# Mutating a nanobody against Streptococcus GTP cyclohydrolase

Target, GTP cyclohydrolase from Streptococcus: MAFQKTKGRYASFGIATSLPPELIDTFWEIIDHYLKGVFPLNSILTFKIIKNNNYLSYEYFDRKAGTRIVFDYKARFDPFYPETVYIVDNSGIETILLPHELN

Starting nanobody, numbered sequentially like the target: QVQLVESGGGSVQPGESLRLSCQASGRSISNFVMAWYRQAPGKQRELVARITRLGLTLYGDSAWGRFTISRDNTRNTVYLQMTSLNVEDTAVYYCNGVPYDPYDPDTSDDYWGRGTQVTVSS

A model of the two together, with the target as the first chain:
């Protein structure tokens, strides 16, 4: 299973210039406190940032497992934030990426 | 290095509300994941609520819909607002804190308060 032992955590340049730091860090908090140890995690995790009234929510998908989990966060929604975000574990090197950066 | 002191416990009747406070000292809790646990006599300690350093919350089944965890990093304090209390909520309530760094997530020592008694009886 992926995301078991962290050697390093990074955000791509595209992520770092598209999202404020606290929103980047919230992905890690979701993984560490609500997903890891509860669900089997694939090496590529799929998230969306979705509008929730004036605020935003993080939506986690695992299509193969049929899992969909929504995490409400009290930060203002900005339509210029990326809609889809991938988080990849490569042997303990965990990176947040935009969709076009995955390939 | 961190001391956690709970307050606000006491005796109340069913249906009443109570607000617990957890005052931290020695270090700022701004980088801590904070939680309330409880333990009733003869039962295992259970999670009541958890709040991450950025404010994401999780509630245990017994607390869902009735209790609210919050934090005030400027006062170095965590709160548990309890409403619609019933006899099954009688327990010692413990404040818990764990330093958290998202960029080194596999290290931590827990810190625990000594607890505050909540008693719900008619």
């Amino acid at each position: 299973m992926a995301f078991q032992k962290t050697k390093g955590r990074y955000a791509s340049f595209g992520i770092a210039t598209s999202l404020p730091p606290e929103l980047i860090d919230t992905f890690w908090e979701i993984i560490d406190h609500y997903l890891k140890g509860v669900f089997p995690l694939n090496s590529i995790l799929t998230f969306k940032i979705i509008k929730n009234n004036n605020y935003l929510s993080y939506e986690y998908f695992d299509r193969k497992a049929g899992t969909r989990i929504v995490f409400d966060y009290k930060a203002r929604f900005d339509p210029f934030y990326p809609e889809t975000v991938y988080i990849v574990d490569n042997s303990g090197i965990e990176t947040i990426l935009l969709p076009h950066e995955l390939n | 290095q961190v001391q956690l002191v709970e307050s606000g416990g006491g005796s109340v009747q069913p249906g009443e509300s109570l607000r617990l406070s957890c005052q931290a000292s020695g270090r700022s809790i701004s980088n801590f994941v904070m939680a309330w646990y409880r333990q009733a006599p003869g039962k295992q300690r259970e999670l009541v609520a958890r709040i991450t350093r950025l404010g994401l919350t999780l509630y245990g089944d017994s607390a869902w819909g009735r209790f609210t965890i919050s934090r005030d990093n400027t006062r170095n304090t965590v709160y548990l607002q309890m409403t619609s209390l019933n006899v099954e909520d009688t327990a010692v309530y413990y404040c818990n804190g764990v330093p958290y760094d998202p960029y080194d997530p596999d290290t931590s020592d827990d810190y625990w308060g000594r607890g505050t008694q909540v008693t719900v009886s008619s």

All structures and binding effects described here were computed, not measured.

## Candidate 1

R53G+L56G+T57M changed CDR2 of the starting design, the first template. R53 had formed salt bridges with target D25 and E29, L56 had rested against target T26, Y34 and Y73, and T57 had grazed Y34. Predicted binding was far weaker. No reliable pose emerged, plausibly because the glycines removed both charge pairing and hydrophobic contact.

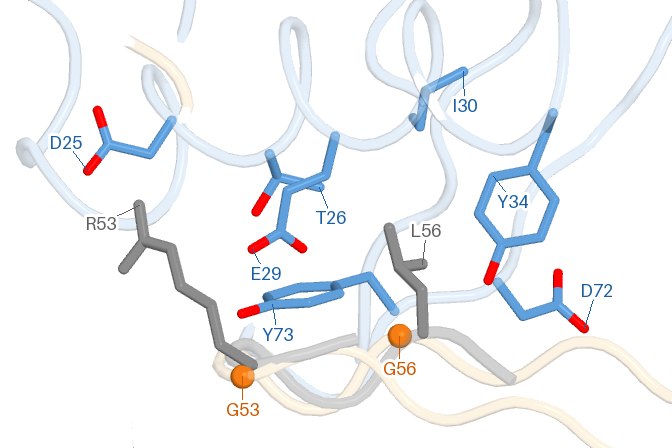
L56G and R53G near target D25, E29 and Y34, with old side chains gray, new ones orange and target residues blue. Throughout, dashed lines are the polar contacts of just the one model drawn; the text counts only contacts that most of the models share.

## Candidate 2

L54H+L56Y+Y100D+Y103R replaced both leucines facing target D25, T26 and E29, along with two CDR3 tyrosines: Y100 had hydrogen-bonded to target D32 and the W28 backbone, and Y103 to D25. The calculation strongly disfavored it. Its placement was uncertain; an aspartate near acidic E29 and D32 was one likely liability.

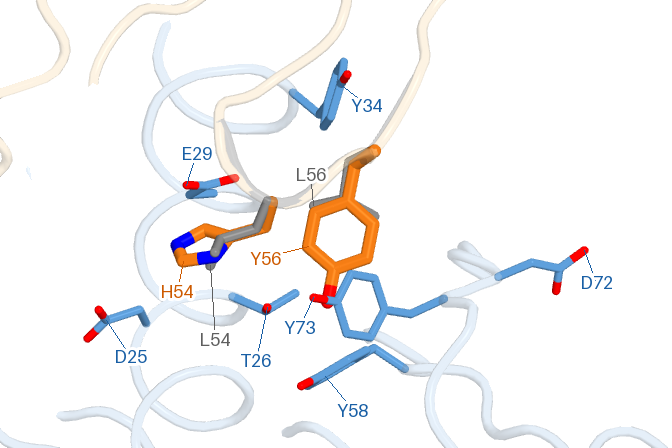
L56Y and L54H near target E29, Y34 and Y73.

## Candidate 3

P102E+Y103G+P105R altered the CDR3 stretch covering target T6, R9 and W28. This candidate was far inferior by the score. It found no dependable binding position, perhaps because losing the prolines and the aromatic ring loosened the loop.

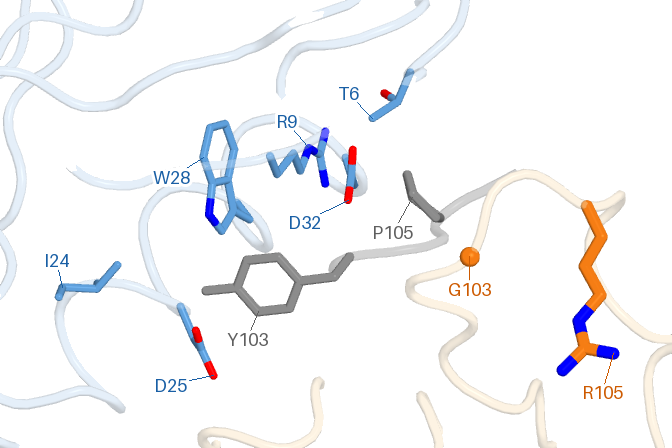
P105R and Y103G near target T6, R9 and W28.

## Candidate 4

T57Y+Y100K+P105K replaced a marginal contact with target Y34, the ring against E29, D32 and H33, and the proline against T6 and R9. It was predicted to bind much more weakly. The complex could not be modelled convincingly, though K105 may have been repelled by target R9.

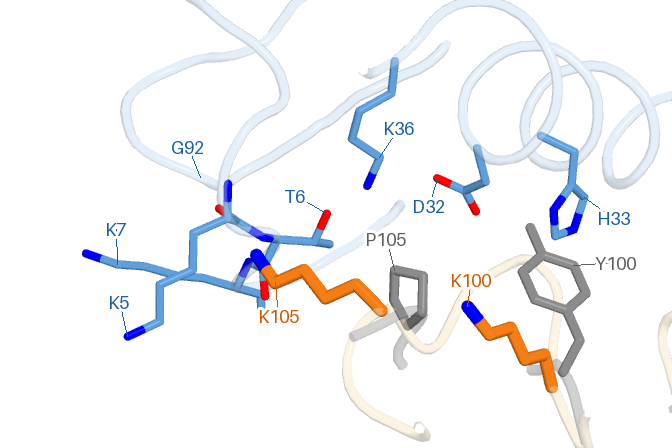
Y100K and P105K near target T6, D32 and H33.

## Candidate 5

L58G removed a side chain that had leaned on target Y34. The calculation strongly favored it, and it became the template. The G58 backbone hydrogen-bonded to Y34, while binder R50 gained hydrogen bonds with Y34 and the target H33 backbone. The leucine had probably obstructed this closer approach.

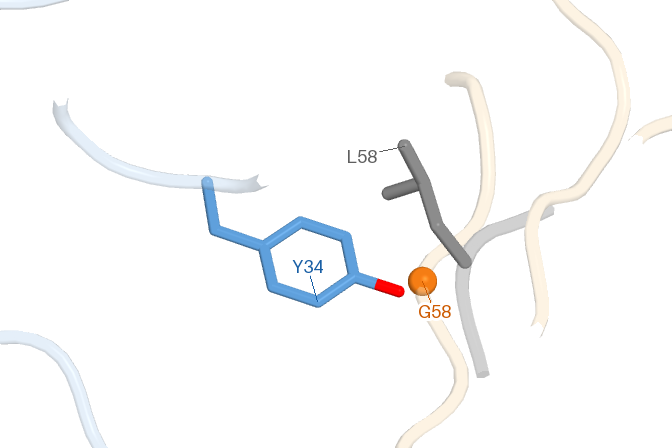
L58G beside target Y34.

## Candidate 6

N31G+R50H+V98R exchanged R50, with its bonds to target H33 and Y34, and two residues lacking steady contacts. The result was inferior by the score. H50 hydrogen-bonded to Y34 and R98 brushed H33, but the bond to the H33 backbone disappeared, a possible cause.

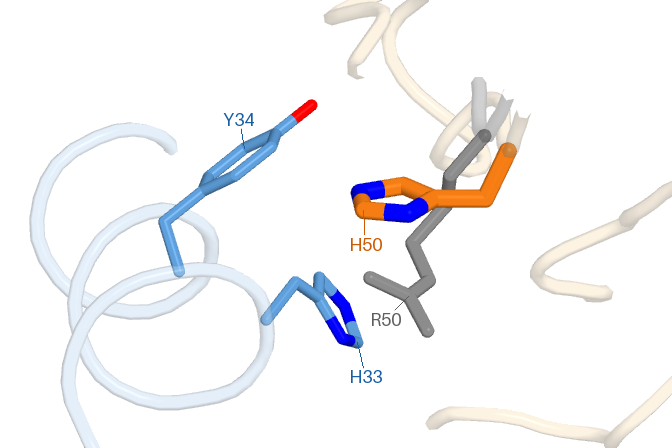
R50H beside target H33 and Y34.

## Candidate 7

R50H alone replaced the same arginine at target H33 and Y34. Binding was predicted to be weaker. H50 and the binder T57 backbone bonded to Y34, but G58 no longer did, and binder T52 slipped off target E29. In this template, histidine seemed too short to preserve the arginine's network.

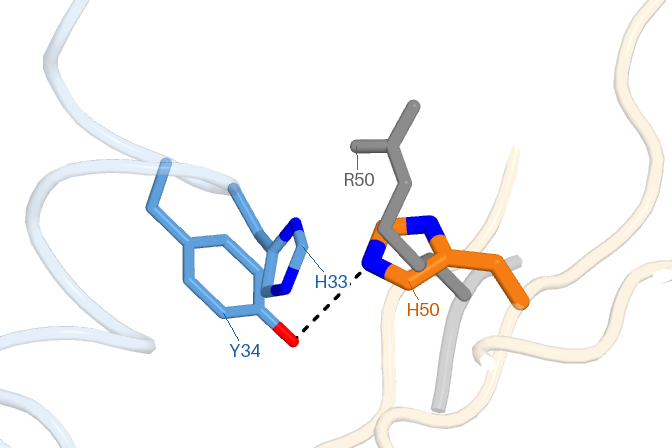
R50H alone, near target H33 and Y34.

## Candidate 8

R50S+Y100N+Y103Q+P105D put small or polar residues where larger or cyclic ones had met target Y34, H33, W28 and R9. The calculation disfavored it heavily. No trustworthy pose remained, presumably because too much contact surface went at once.

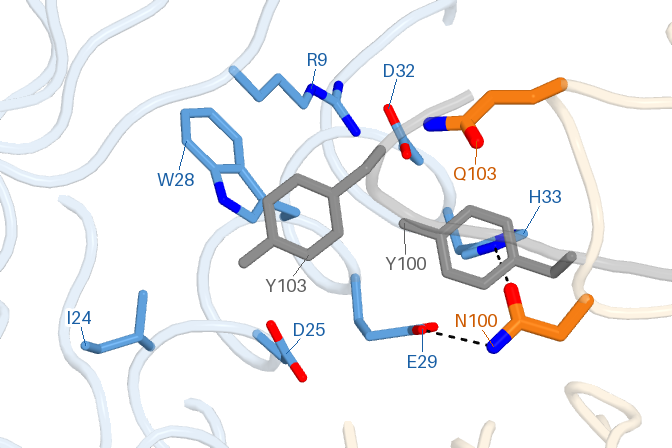
Y100N and Y103Q near target R9, W28 and D32.

## Candidate 9

T52I+R53N+T57V+Y103V removed side chains that had bonded to target E29 (T52, R53) and D25 (R53, Y103), plus the threonine skimming Y34. By the score, it was far inferior. The nanobody shifted, and V57 paired backbones with target D72, but N53 scarcely reached E29 and V103 lost contact. Abandoning the acidic patch probably outweighed the gains.

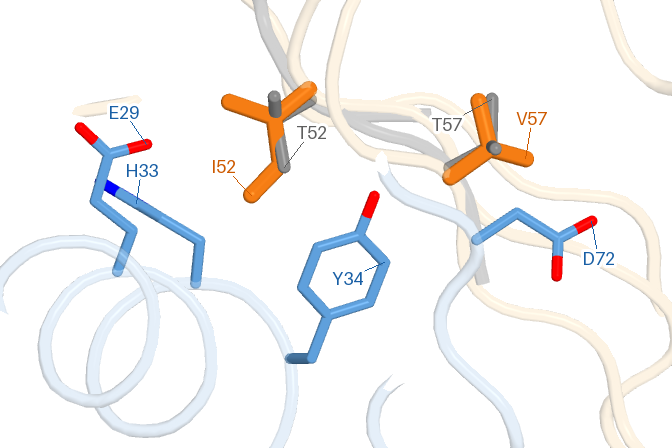
T52I and T57V near target E29, Y34 and D72.

## Candidate 10

V33A+R50H+V98R+D101N changed V33, which had touched target H33, and R50, bonded to H33 and Y34; V98 and D101 had no steady partners. Predicted to bind more tightly, it became the template. In a shifted pose, H50 bonded to Y34 and contacted target Y73, R98 lay against H33, and binder L47 and L54 reached target Y34 and E22, respectively. Since R50H had lost alone and in candidate 6, context evidently mattered. The smaller A33 may have made room, although no mutation could be credited individually.

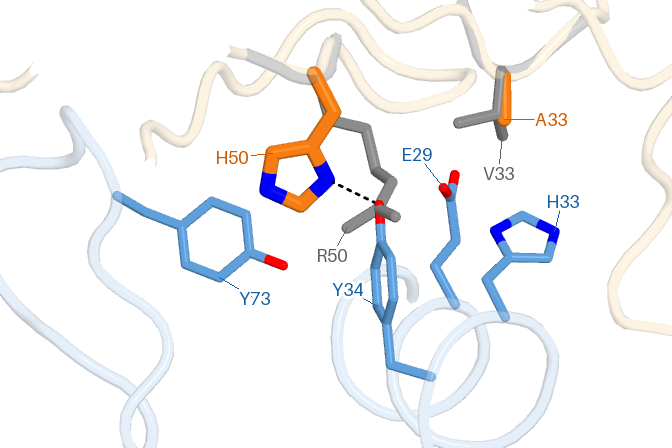
R50H and V33A near target H33, Y34 and Y73.

## Candidate 11

T107S+S108G+D110E changed three CDR3 residues with no lasting target contact. This candidate was superior by the score and was carried forward as the template. The replacements made no steady contacts either, so the interface did not explain the gain.

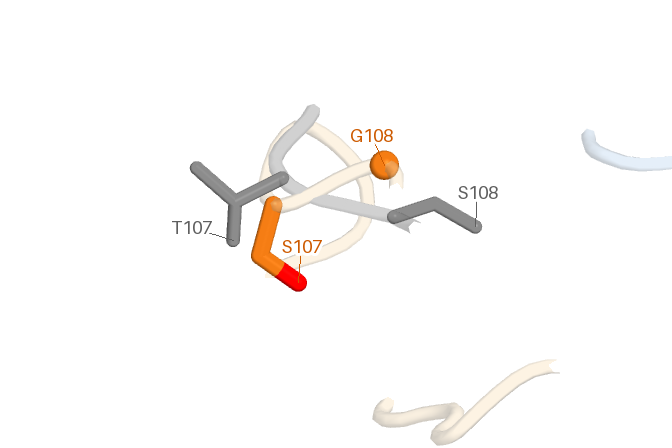
T107S and S108G, with no target residue close enough to draw.

## Candidate 12

T57R replaced a threonine whose backbone now paired with that of target K74. The calculation came out strongly against it. The pose moved, the pairing vanished, and R57 only grazed target Y34. A long, positive side chain may have fitted poorly beside K74.

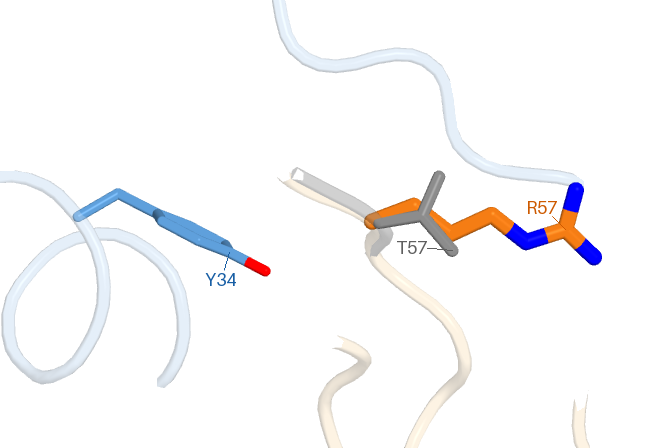
T57R near target Y34.

## Candidate 13

P102R replaced the proline that had rested on target W28 and bonded through its backbone to R9. Much weaker binding was predicted. R102 kept both contacts and added a salt bridge to target D25, but the pose shifted, separating binder H50 from target Y73 and binder L54 from E22. The new charge pair apparently came at the expense of the overall fit.

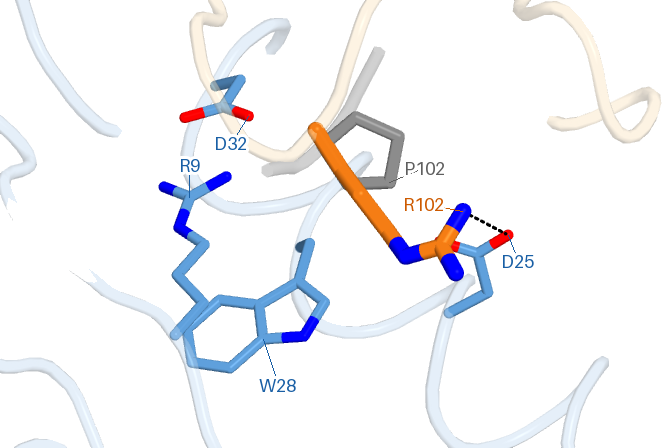
P102R near target R9, D25 and W28.

## Candidate 14

L54F+T57I+G58W+Y100N altered residues contacting target E22 and D25 (L54), K74 (T57), D72 and Y73 (G58, lightly), and W28, E29, D32 and H33 (Y100). It proved far inferior by the score. The binding mode was unresolved; tryptophan may have crowded position 58 while asparagine left the tyrosine's site underfilled.

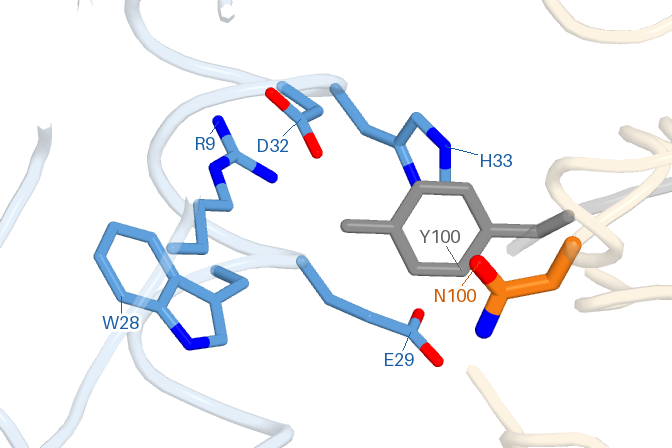
Y100N near target W28, E29, D32 and H33.

## Candidate 15

T57E+Y100F+P102Q+Y103N changed the threonine paired with target K74 and three CDR3 residues spanning R9, W28, E29, D32 and H33. It was strongly disfavored by the calculation. E57 retained the backbone pairing, but F100 merely brushed target D25, while Q102 and N103 lost contact. The release of this CDR3 stretch, including the bonds that Y100's hydroxyl could make, was the likely cause.

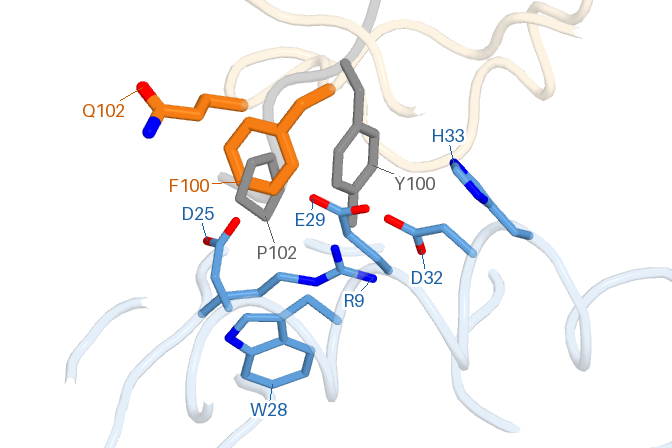
Y100F and P102Q near target R9, W28 and D32.

## Candidate 16

A33I enlarged a CDR1 residue that had only lightly touched target E29 and H33. The candidate was predicted to bind far more weakly. I33 pressed against both, and binder R98 gained a hydrogen bond to H33. These added contacts did not explain the loss, although bulk beside charged E29 may have been costly.

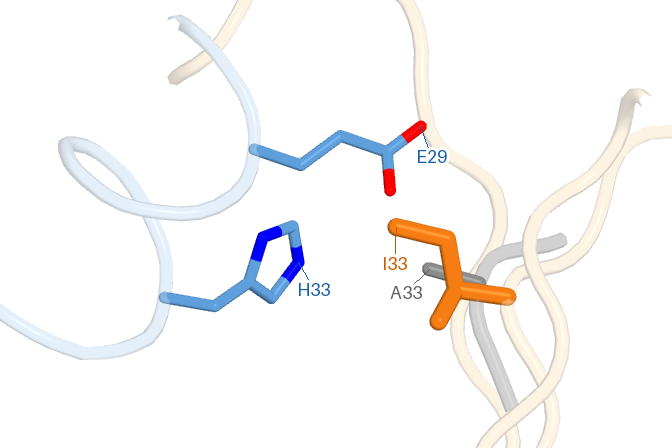
A33I beside target E29 and H33.

## Candidate 17

A33I+L54T+Y59F combined that enlargement with changes to L54, which had lain against target E22 and D25, and Y59, which had touched target K74 and paired backbones with D72. The score rated it far inferior. In a displaced pose, I33 met H33 and T54 bonded to E29 and Y73, but F59 lost contact. A33I, unfavorable alone, could have accounted for much of this.

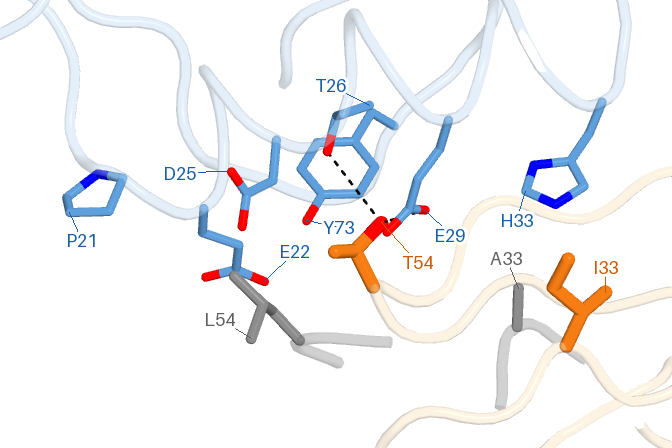
L54T and A33I near target E22, D25, E29 and H33.

## What the predictions favored

Candidate 11 was the best overall, carrying V33A+R50H+L58G+V98R+D101N+T107S+S108G+D110E. It was predicted to bind far more tightly than the starting design, with a confidently modelled interface.

Its sequence: QVQLVESGGGSVQPGESLRLSCQASGRSISNFAMAWYRQAPGKQRELVAHITRLGLTGYGDSAWGRFTISRDNTRNTVYLQMTSLNVEDTAVYYCNGRPYNPYDPDSGDEYWGRGTQVTVSS

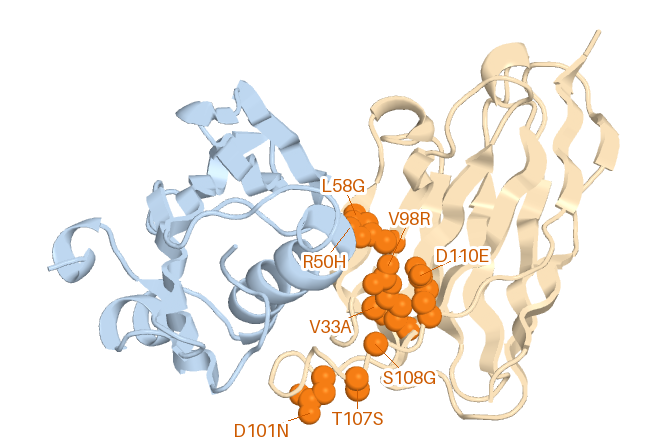
The whole final complex, with the target pale blue, the binder pale orange and side chains differing from the start as orange spheres.

Along the target's helical surface, the predictions favored positive R53 opposite D25, T52 against E29, and leucines at 54 and 56 against E22, D25 and T26. Target Y34 and Y73 were met by binder L47, H50 and L56, with histidine favored only alongside other mutations. Binder T57 and Y59 paired backbones with target K74 and D72, where framework W64 added aromatic contact.

In CDR3, the favored arrangement placed R98 against target H33 and used Y100 for both packing and hydrogen bonding across W28, E29, D32 and H33. Binder P102, Y103 and P105 covered target T6, R9 and W28 with rings, and negative D106 paired with target K36. Several of these residues were changed only in groups or never, so their individual importance remained uncertain.

The clearest preferences were for little bulk: glycine over leucine at binder position 58, and alanine over isoleucine at 33. The predictions argued against arginine at 57 or 102, and against stripping the CDR3 tyrosines or the residues facing the acidic patch. An extra salt bridge or hydrogen bond did not help when the surrounding fit was lost.